Interviewer: A tryptophan sits among phenylalanines, leucines and arginines on one helix of our target, a STAS/SEC14 domain-containing protein from Stigmatella.

The target sequence, possibly a single domain, is: MIDTHNMSPPSSCVFDDSLWPLLLIRLEGPLSPRQFEEMLETRERYLLRGERHLTLVDRVRGTVPPAPQRKLQDDWMARHAALLRERQLGIAYAFDSRFLRWMLNLGFRLKPPPFPYYTASRLEQAAAWAAHRFQEEGMGEAAGRVRQRFALSPGRSP

The starting minibinder, 87 residues long, is: SDSEAVKALEDAIERFFRASGVSFAEFRAVIADDDDDDGDDEDDDERFKSVIRKALRRNGVDISVDEFLRRMMNGEIMDLLSSLMGL

In silico complex, binder last:
Amino acid sequence: MIDTHNMSPPSSCVFDDSLWPLLLIRLEGPLSPRQFEEMLETRERYLLRGERHLTLVDRVRGTVPPAPQRKLQDDWMARHAALLRERQLGIAYAFDSRFLRWMLNLGFRLKPPPFPYYTASRLEQAAAWAAHRFQEEGMGEAAGRVRQRFALSPGRSP
Amino acid sequence: SDSEAVKALEDAIERFFRASGVSFAEFRAVIADDDDDDGDDEDDDERFKSVIRKALRRNGVDISVDEFLRRMMNGEIMDLLSSLMGL
């Protein structure tokens, strides 16, 4: 029996679909190889529903994954590029580092993803962007649920 | 906090600055001064670019900041960033 007082917080990846078509992914810490594979498998199951959706990524204790995991993720993205282009209305990230957000936006400008993207310092800002995207796509009920859950002003644009 | 991801990127960028003959101290300082989250992205863009532009000028490197950044974002640094962007 492991004493939790003497361990680092466990790494995790949690998918929260309670606001579907908003998919919230909470990532904490570096994932083991098995956890990383399970993350990609779980993401695939959501994507294969074939429904328009928006992904919101909340990272805690973020790390750069090792090279084998980066390759698995690259291959996963390439396999699903067409479906992501057609069904992922956008992706928003919450990062509290101005430098990291600046670097990510530089990367996106040089290698644009096939879907809209947004970076924000706080999760509620990223959620506000997501709600606006839903509104633009005629998904007002989804936008309303997101705004209500995150206590956002109606119609506010990021 | 994303401090480990920032440090990995910072280390890679420092290697690029050194290989380019550009001092890194002032840019490291602006990375470390990351306490204002209510500025917009355009203000942040000029904040980081102005420090790089001055470093290029001071070290006699005759290229634009945009060209320097384009070269910087080729290879290792883009690979590290891609791991944070996909899903």
């Amino acid at each position: 029996m492991i004493d939790t007082h003497n361990m680092s917080p466990p790494s995790s990846c949690v998918f929260d679909d309670s606001l579907w078509p908003l998919l919230l992914i909470r990532l904490e810490g570096p994932l083991s190889p098995r956890q990383f594979e399970e993350m990609l498998e779980t993401r695939e199951r959501y994507l294969l529903r074939g429904e328009r959706h928006l992904t919101l990524v909340d990272r805690v204790r973020g790390t750069v994954p090792p090279a084998p995991q980066r390759k698995l993720q690259d291959d996963w993205m390439a396999r699903h590029a067409a479906l992501l282009r057609e069904r992922q209305l956008g992706i928003a990230y919450a990062f509290d580092s101005r430098f990291l957000r600046w670097m990510l936006n530089l990367g996106f400008r040089l290698k644009p993803p096939p879907f809209p993207y947004y970076t924000a310092s706080r999760l509620e800002q990223a959620a506000a962007w997501a709600a606006h995207r839903f509104q633009e796509e005629g998904m007002g009920e989804a936008a309303g649920r997101v705004r209500q859950r995150f206590a956002l002003s109606p119609g506010r644009s990021p | 906090s994303d401090s480990e991801a920032v440090k990995a990127l910072e280390d890679a960028i420092e290697r690029f600055f050194r290989a380019s003959g550009v001092s890194f101290a002032e840019f490291r300082a602006v990375i470390a001064d990351d306490d204002d989250d209510d500025g917009d992205d355009e203000d942040d863009d000029e904040r980081f670019k102005s420090v790089i532009r001055k470093a290029l000028r001071r070290n006699g490197v005759d290229i634009s900041v945009d060209e320097f950044l384009r070269r910087m974002m080729n290879g290792e640094i883009m690979d590290l960033l891609s791991s944070l962007m996909g899903l």

How do they meet?

Designer: That tryptophan is the target's Trp102. Binder helices cover it and its neighbors Phe99, Met103 and Leu106, while an acidic stretch faces target Arg98. Every structure here is a prediction, and so is every verdict on whether binding grows, shrinks or holds. Each step swaps residues in the template, the best binder so far.

Interviewer: What happens with p.Ala5Thr/p.Phe27Tyr/p.Asp45Met?

Designer: It is computed to be strongly unfavorable. Thr5 gains hydrogen bonds to target Gly62, and Tyr27 still lies against Phe99 and Trp102. Met45 touches target Leu106 but forfeits the aspartate's hydrogen bond to Trp102 and salt bridge to Arg109. That loss may matter, though the three swaps cannot be separated.

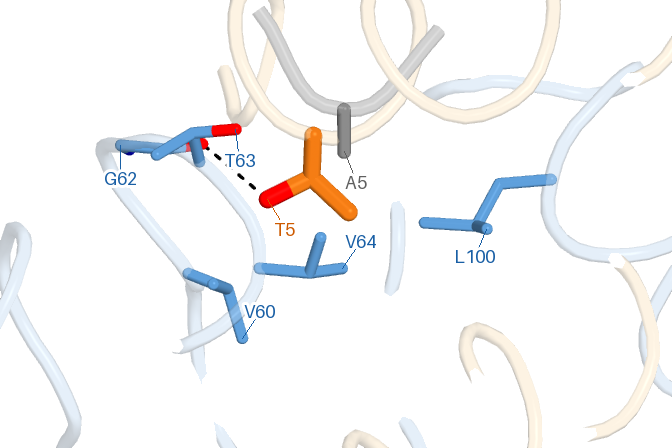
Binder p.Ala5Thr near Gly62, Thr63 and Val64, with the old side chain gray, the new orange and target residues blue. These views use one predicted model apiece and draw its polar contacts as dashes; the text follows the consensus of the predictions, so the two can differ.

Interviewer: And p.Ile13Leu/p.Met78Gln/p.Leu81Pro?

Designer: It underperforms badly in silico, with no reliable placement on the target. The original residues cover target Phe99, Met103, Leu104 and Gly107. Proline lacks the backbone NH a helix needs, so Pro81 in the fifth helix is a plausible culprit.

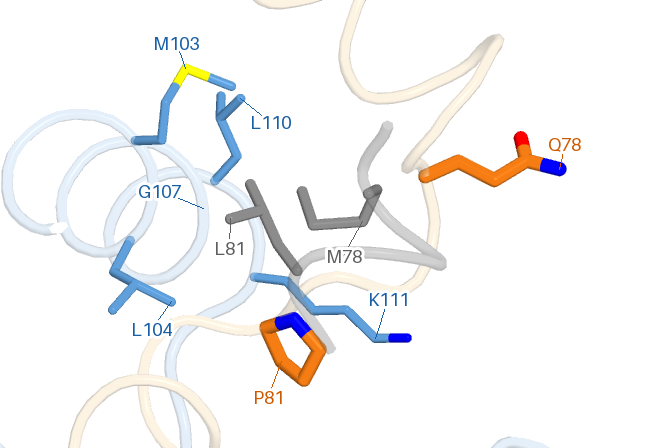
p.Leu81Pro/p.Met78Gln, overlaid on the earlier pose, near target Met103, Leu104 and Gly107.

Interviewer: How does p.Glu4Ala/p.Ile31Gln/p.Leu69Gln fare?

Designer: It is computed to be unfavorable. Ala4 and Gln31 keep their target partners, Thr63 and Phe99, while Gln69 retains Leu106 but loses Trp102. Polar amides probably suit this greasy surface less than the hydrocarbons they replace.

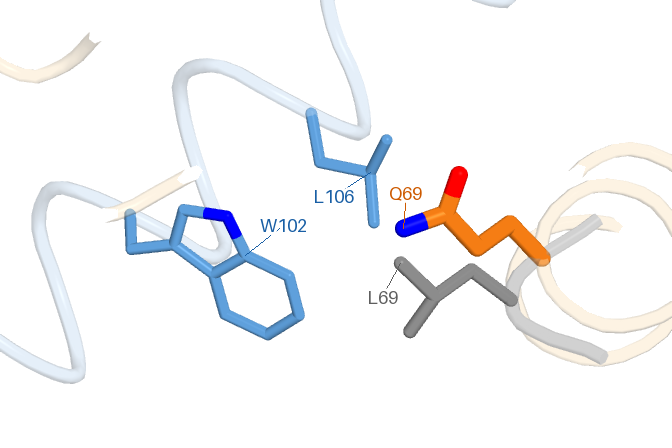
p.Leu69Gln beside target Trp102 and Leu106.

Interviewer: What about p.Asp34Ala/p.Ile77Thr/p.Ser82Arg?

Designer: It outperforms the template in silico and replaces it. Ala34 gives up hydrogen bonds to target Ser97 and the Arg98 backbone, but binder Asp35 takes them over. Position 77 only grazes target Met103 either way. Arg82 trades a backbone hydrogen bond to Gln73 for a salt bridge with target Asp74. That charge pair may help, but no swap is isolated.

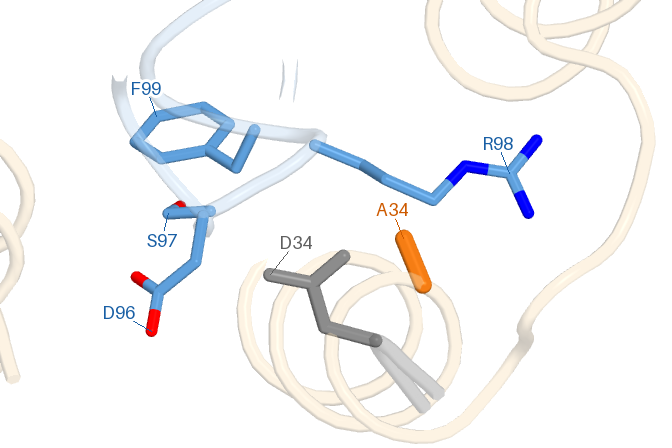
p.Asp34Ala near target Ser97 and Arg98.

Interviewer: On that template, what does p.Phe27Asp/p.Asp41Arg/p.Ser83Ala do?

Designer: It is computed to be very unfavorable. Asp27 abandons the phenylalanine's contacts with target Phe99 and Trp102. Arg41 replaces salt bridges to target Arg98 and Arg101 with a like charge near Arg98. Ala83 stays against Pro65 and Arg70 and adds a backbone hydrogen bond to Gln73. Both lost aromatic packing and repulsion could contribute.

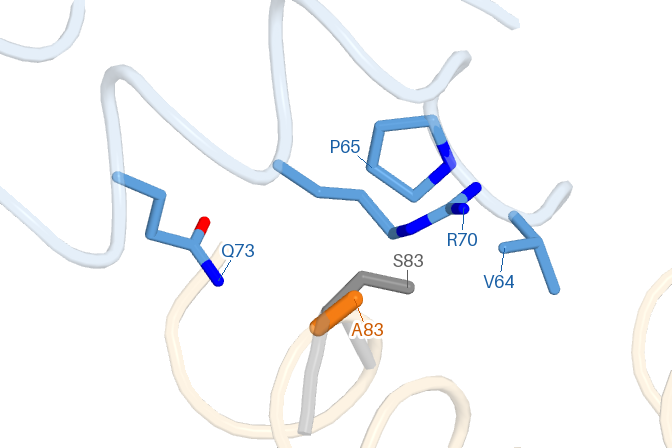
p.Ser83Ala near target Pro65, Arg70 and Gln73.

Interviewer: What about p.Leu87Val alone?

Designer: It is computed to be neutral, so the template stays. The binder's terminal leucine rests on target Met39 and Arg43, which the shorter valine hardly reaches. New backbone hydrogen bonds from binder Arg82 and Gly86 to target Gln73 may compensate.

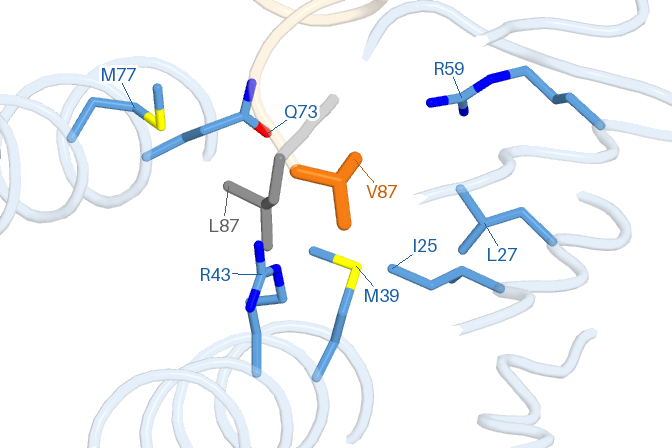
p.Leu87Val near target Met39, Arg43 and Gln73.

Interviewer: And p.Lys49Leu?

Designer: It ties with the template in silico and is not kept. Leucine settles against target Trp102, which lysine only brushes, but binder Leu69 loses its contact with that ring. One hydrophobic contact seems simply to replace another.

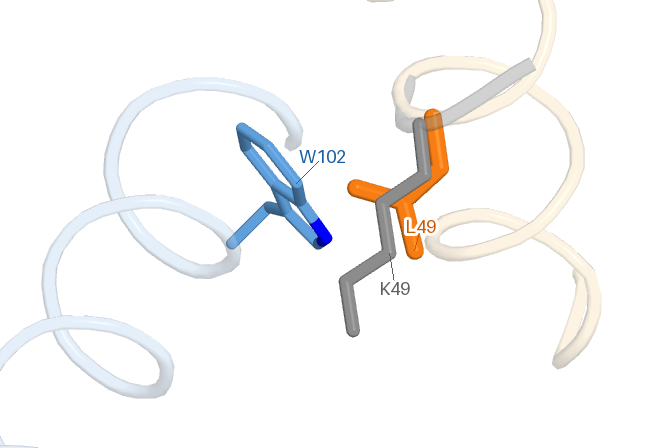
p.Lys49Leu beside target Trp102.

Interviewer: Where does p.Asp37Tyr/p.Asp38Glu/p.Leu84Trp lead?

Designer: It underperforms in silico. Tyr37 loses a salt bridge and backbone hydrogen bond to target Arg98, and position 38 remains marginal. Trp84 extends beyond Leu100 to target Arg59, Thr63, Val64 and Phe95, while binder Asp35 lets go of Ser97. Weaker polar anchoring may outweigh the added packing, or the large ring may itself be costly.

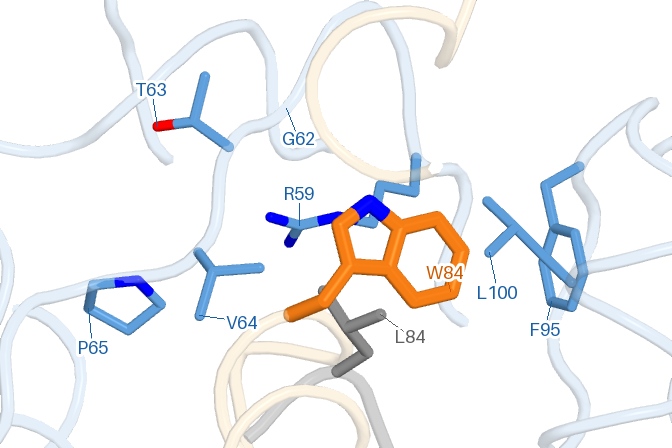
p.Leu84Trp among target Arg59, Thr63, Val64, Phe95 and Leu100.

Interviewer: How about p.Asp35His/p.Asp79Phe/p.Met85Glu?

Designer: That is computed to be unfavorable. His35 drops the hydrogen bonds to target Ser97 and Arg98, and Phe79 touches Arg70 without the former salt bridge. Glu85 keeps methionine's partners but brings a charge against target Leu104 and Phe108, where shedding water is probably expensive. Any of these could be responsible.

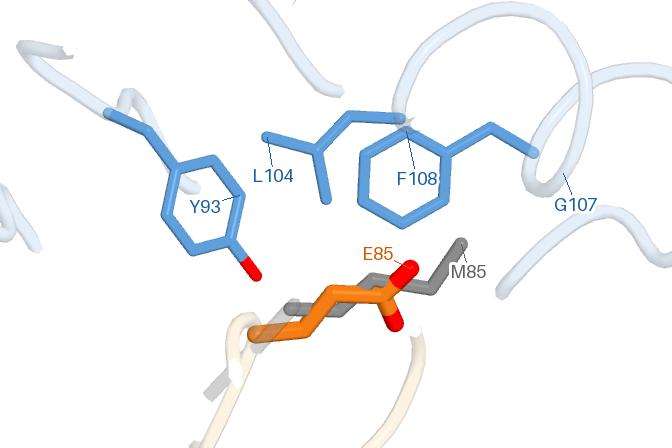
p.Met85Glu near target Tyr93, Leu104 and Phe108.

Interviewer: What comes of p.Ser1Asp/p.Leu80Arg/p.Leu84His?

Designer: It underperforms in silico, and the binder shifts position. Asp1 loses the backbone hydrogen bond to target Arg61, and Arg80 retreats from Val64 and Arg70. His84 leaves Leu100 to touch Thr63 and hydrogen-bond to the Gly62 backbone. Removing both leucines may loosen the fifth helix's seating.

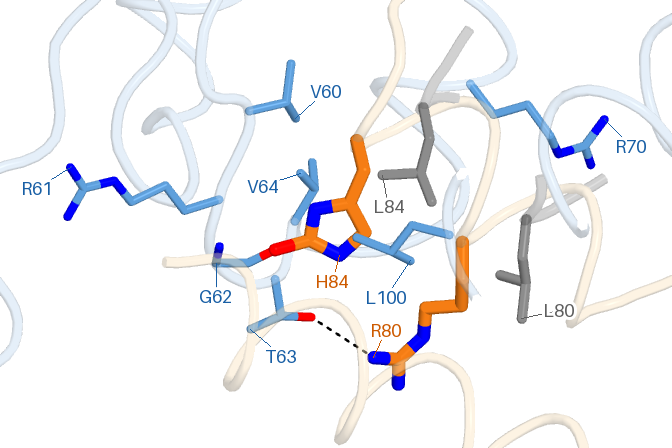
p.Leu84His/p.Leu80Arg near target Gly62, Thr63, Val64 and Arg70.

Interviewer: And p.Ser1Met/p.Val6Ala/p.Asp38Glu?

Designer: The combination is computed to be unfavorable. Met1 lies against target Val60 and Arg61 but lacks serine's backbone hydrogen bond. Ala6 touches target Leu100 instead of Phe99, and Glu38 scarcely meets Arg98. The lost bond or the smaller side chain at 6 could explain it.

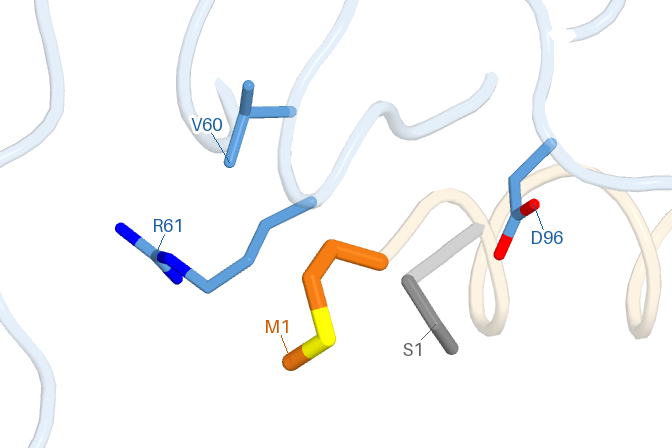
p.Ser1Met beside target Val60 and Arg61.

Interviewer: What does p.Ser83Gly do?

Designer: It is computed to be favorable and becomes the template. Glycine gives up serine's packing on target Pro65 and Arg70, yet its backbone hydrogen-bonds to Gln73. The backbones of binder Arg82 and Asp79 also bond to target Gln73 and Arg70, respectively. Removing the side chain may let the helix sit closer.

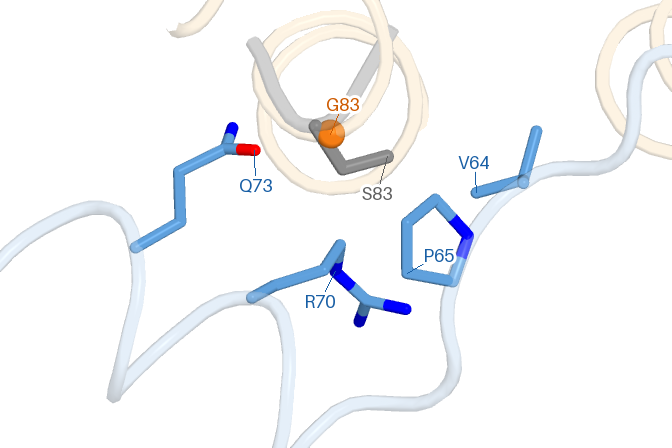
p.Ser83Gly near target Pro65, Arg70 and Gln73.

Interviewer: What about p.Asp41Arg by itself?

Designer: It performs about the same in silico and is not carried forward. The salt bridge with target Arg101 disappears, and Arg41 finds no lasting partner. That loop charge looks dispensable, which points toward p.Phe27Asp in the earlier triple swap, although the template has since changed.

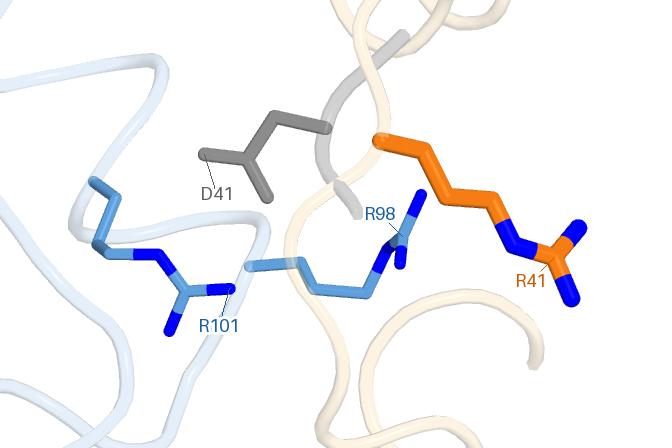
p.Asp41Arg near target Arg98 and Arg101.

Interviewer: And p.Leu84Trp by itself?

Designer: It underperforms in silico. Tryptophan keeps leucine's contacts with target Arg59 and exchanges Val64 for Thr63, Phe95 and Leu100. However, binder Ala5 and Asp79 lose backbone hydrogen bonds to target Gly62 and Arg70. The bulky ring may push its neighbors out of place, so touching more residues need not help.

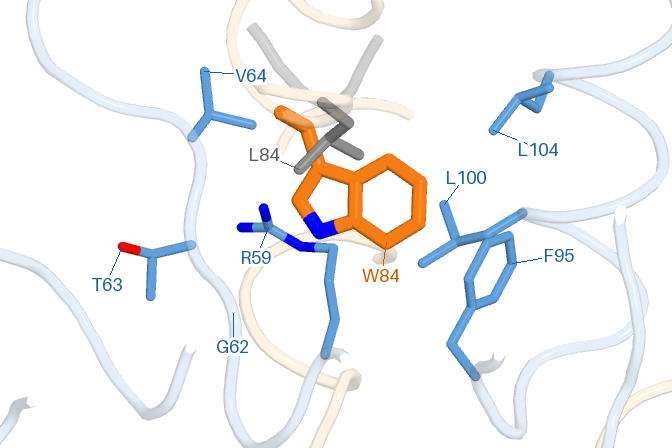
p.Leu84Trp among target Arg59, Thr63, Phe95 and Leu100.

Interviewer: How does p.Ser1Ala/p.Phe27Tyr/p.Met85Glu fare?

Designer: It is computed to be severely unfavorable, and no trustworthy complex emerges. In the template, Ser1 bonds to the target's Arg61 and Gly62 backbone, Phe27 meets Phe99 and Trp102, and Met85 covers Leu104, Gly107 and Phe108. Tyr27 and Glu85 each appear in an earlier losing step, and both add polarity to hydrophobic contacts, but neither is tested alone.

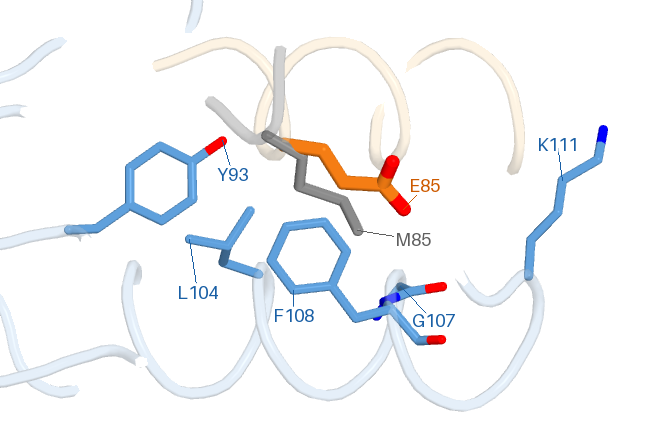
p.Met85Glu near target Tyr93, Leu104, Gly107 and Phe108.

Interviewer: What about p.Asp2Met?

Designer: It is computed to make no real difference, so Asp2 stays. Methionine retains target Phe95 and Leu100 and adds Arg59 and Gly62. It removes a like charge near target Asp96 but also a hydrogen bond to that residue's backbone, so the effects may cancel.

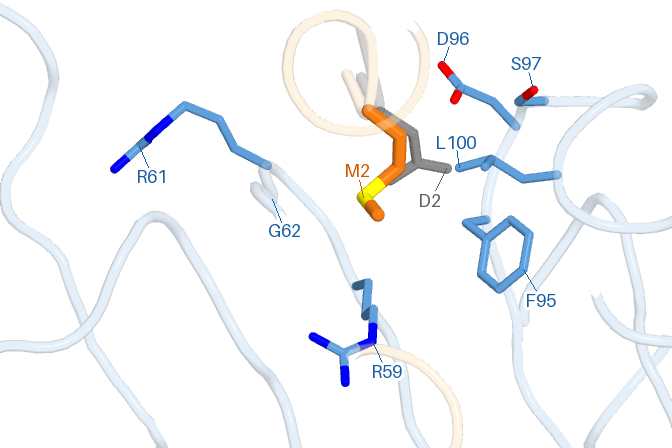
p.Asp2Met near target Arg59, Phe95, Asp96 and Leu100.

Interviewer: And p.Ser1Phe/p.Ala5Val/p.Asp79His?

Designer: It underperforms in silico. Phe1 and Val5 lose their backbone hydrogen bonds to the target's Arg61–Gly62 loop, although valine adds contacts with Val64 and Leu100. His79 keeps the backbone bond to target Arg70. Larger side chains may hold the binder's N-terminus away from that loop.

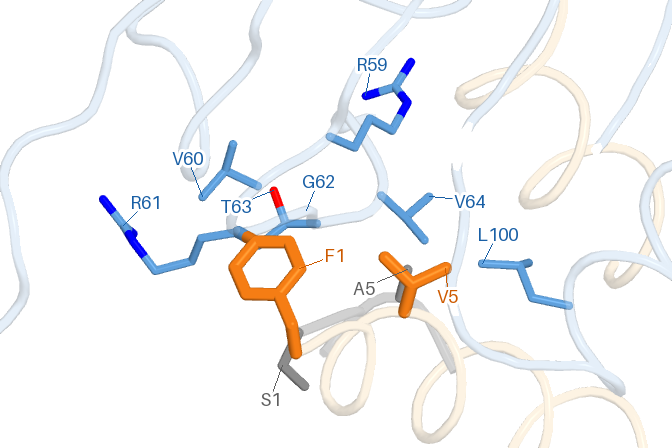
p.Ala5Val/p.Ser1Phe near target Arg61, Gly62, Thr63 and Val64.

Interviewer: Which design comes out best overall?

Designer: The one carrying p.Asp34Ala/p.Ile77Thr/p.Ser82Arg/p.Ser83Gly. It far outperforms the start in silico, with a confidently predicted interface.

Its sequence is: SDSEAVKALEDAIERFFRASGVSFAEFRAVIADADDDDGDDEDDDERFKSVIRKALRRNGVDISVDEFLRRMMNGETMDLLRGLMGL

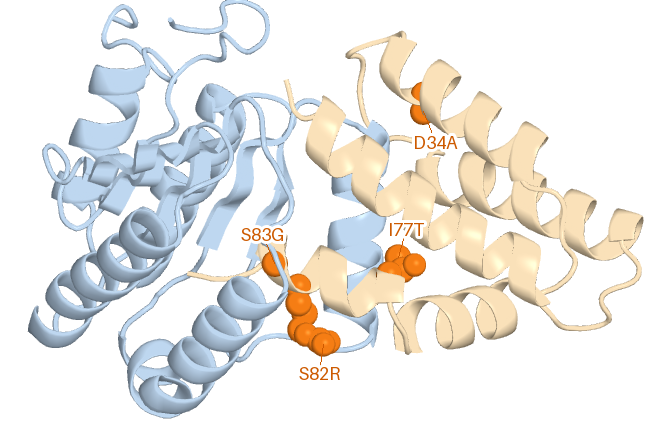
The final complex, with the target pale blue, the binder pale orange and side chains differing from the start as orange spheres.

Interviewer: So what does this target want from a binder?

Designer: The predictions favor hydrophobic cover for its helix from Phe99 to Phe108, supplied by binder Ile13, Phe27, Ile31, Phe48, Leu69, Met73, Leu81 and Met85. Around that core they favor acidic hydrogen-bond acceptors, with binder Asp35 at target Ser97 and Asp45 at Trp102, and an arginine at 82 facing target Asp74. Much of this evidence comes from combined swaps.

They also favor close backbone approach, through small residues at binder positions 1 and 5 and, most directly shown, glycine at 83 beside target Gln73. Position 84 suits leucine better than tryptophan, while 2, 41, 49 and 87 tolerate the swaps tried. The predictions argue against polar or charged groups in the hydrophobic core, proline within the fifth helix, and bulk that gains contacts at the expense of backbone hydrogen bonds.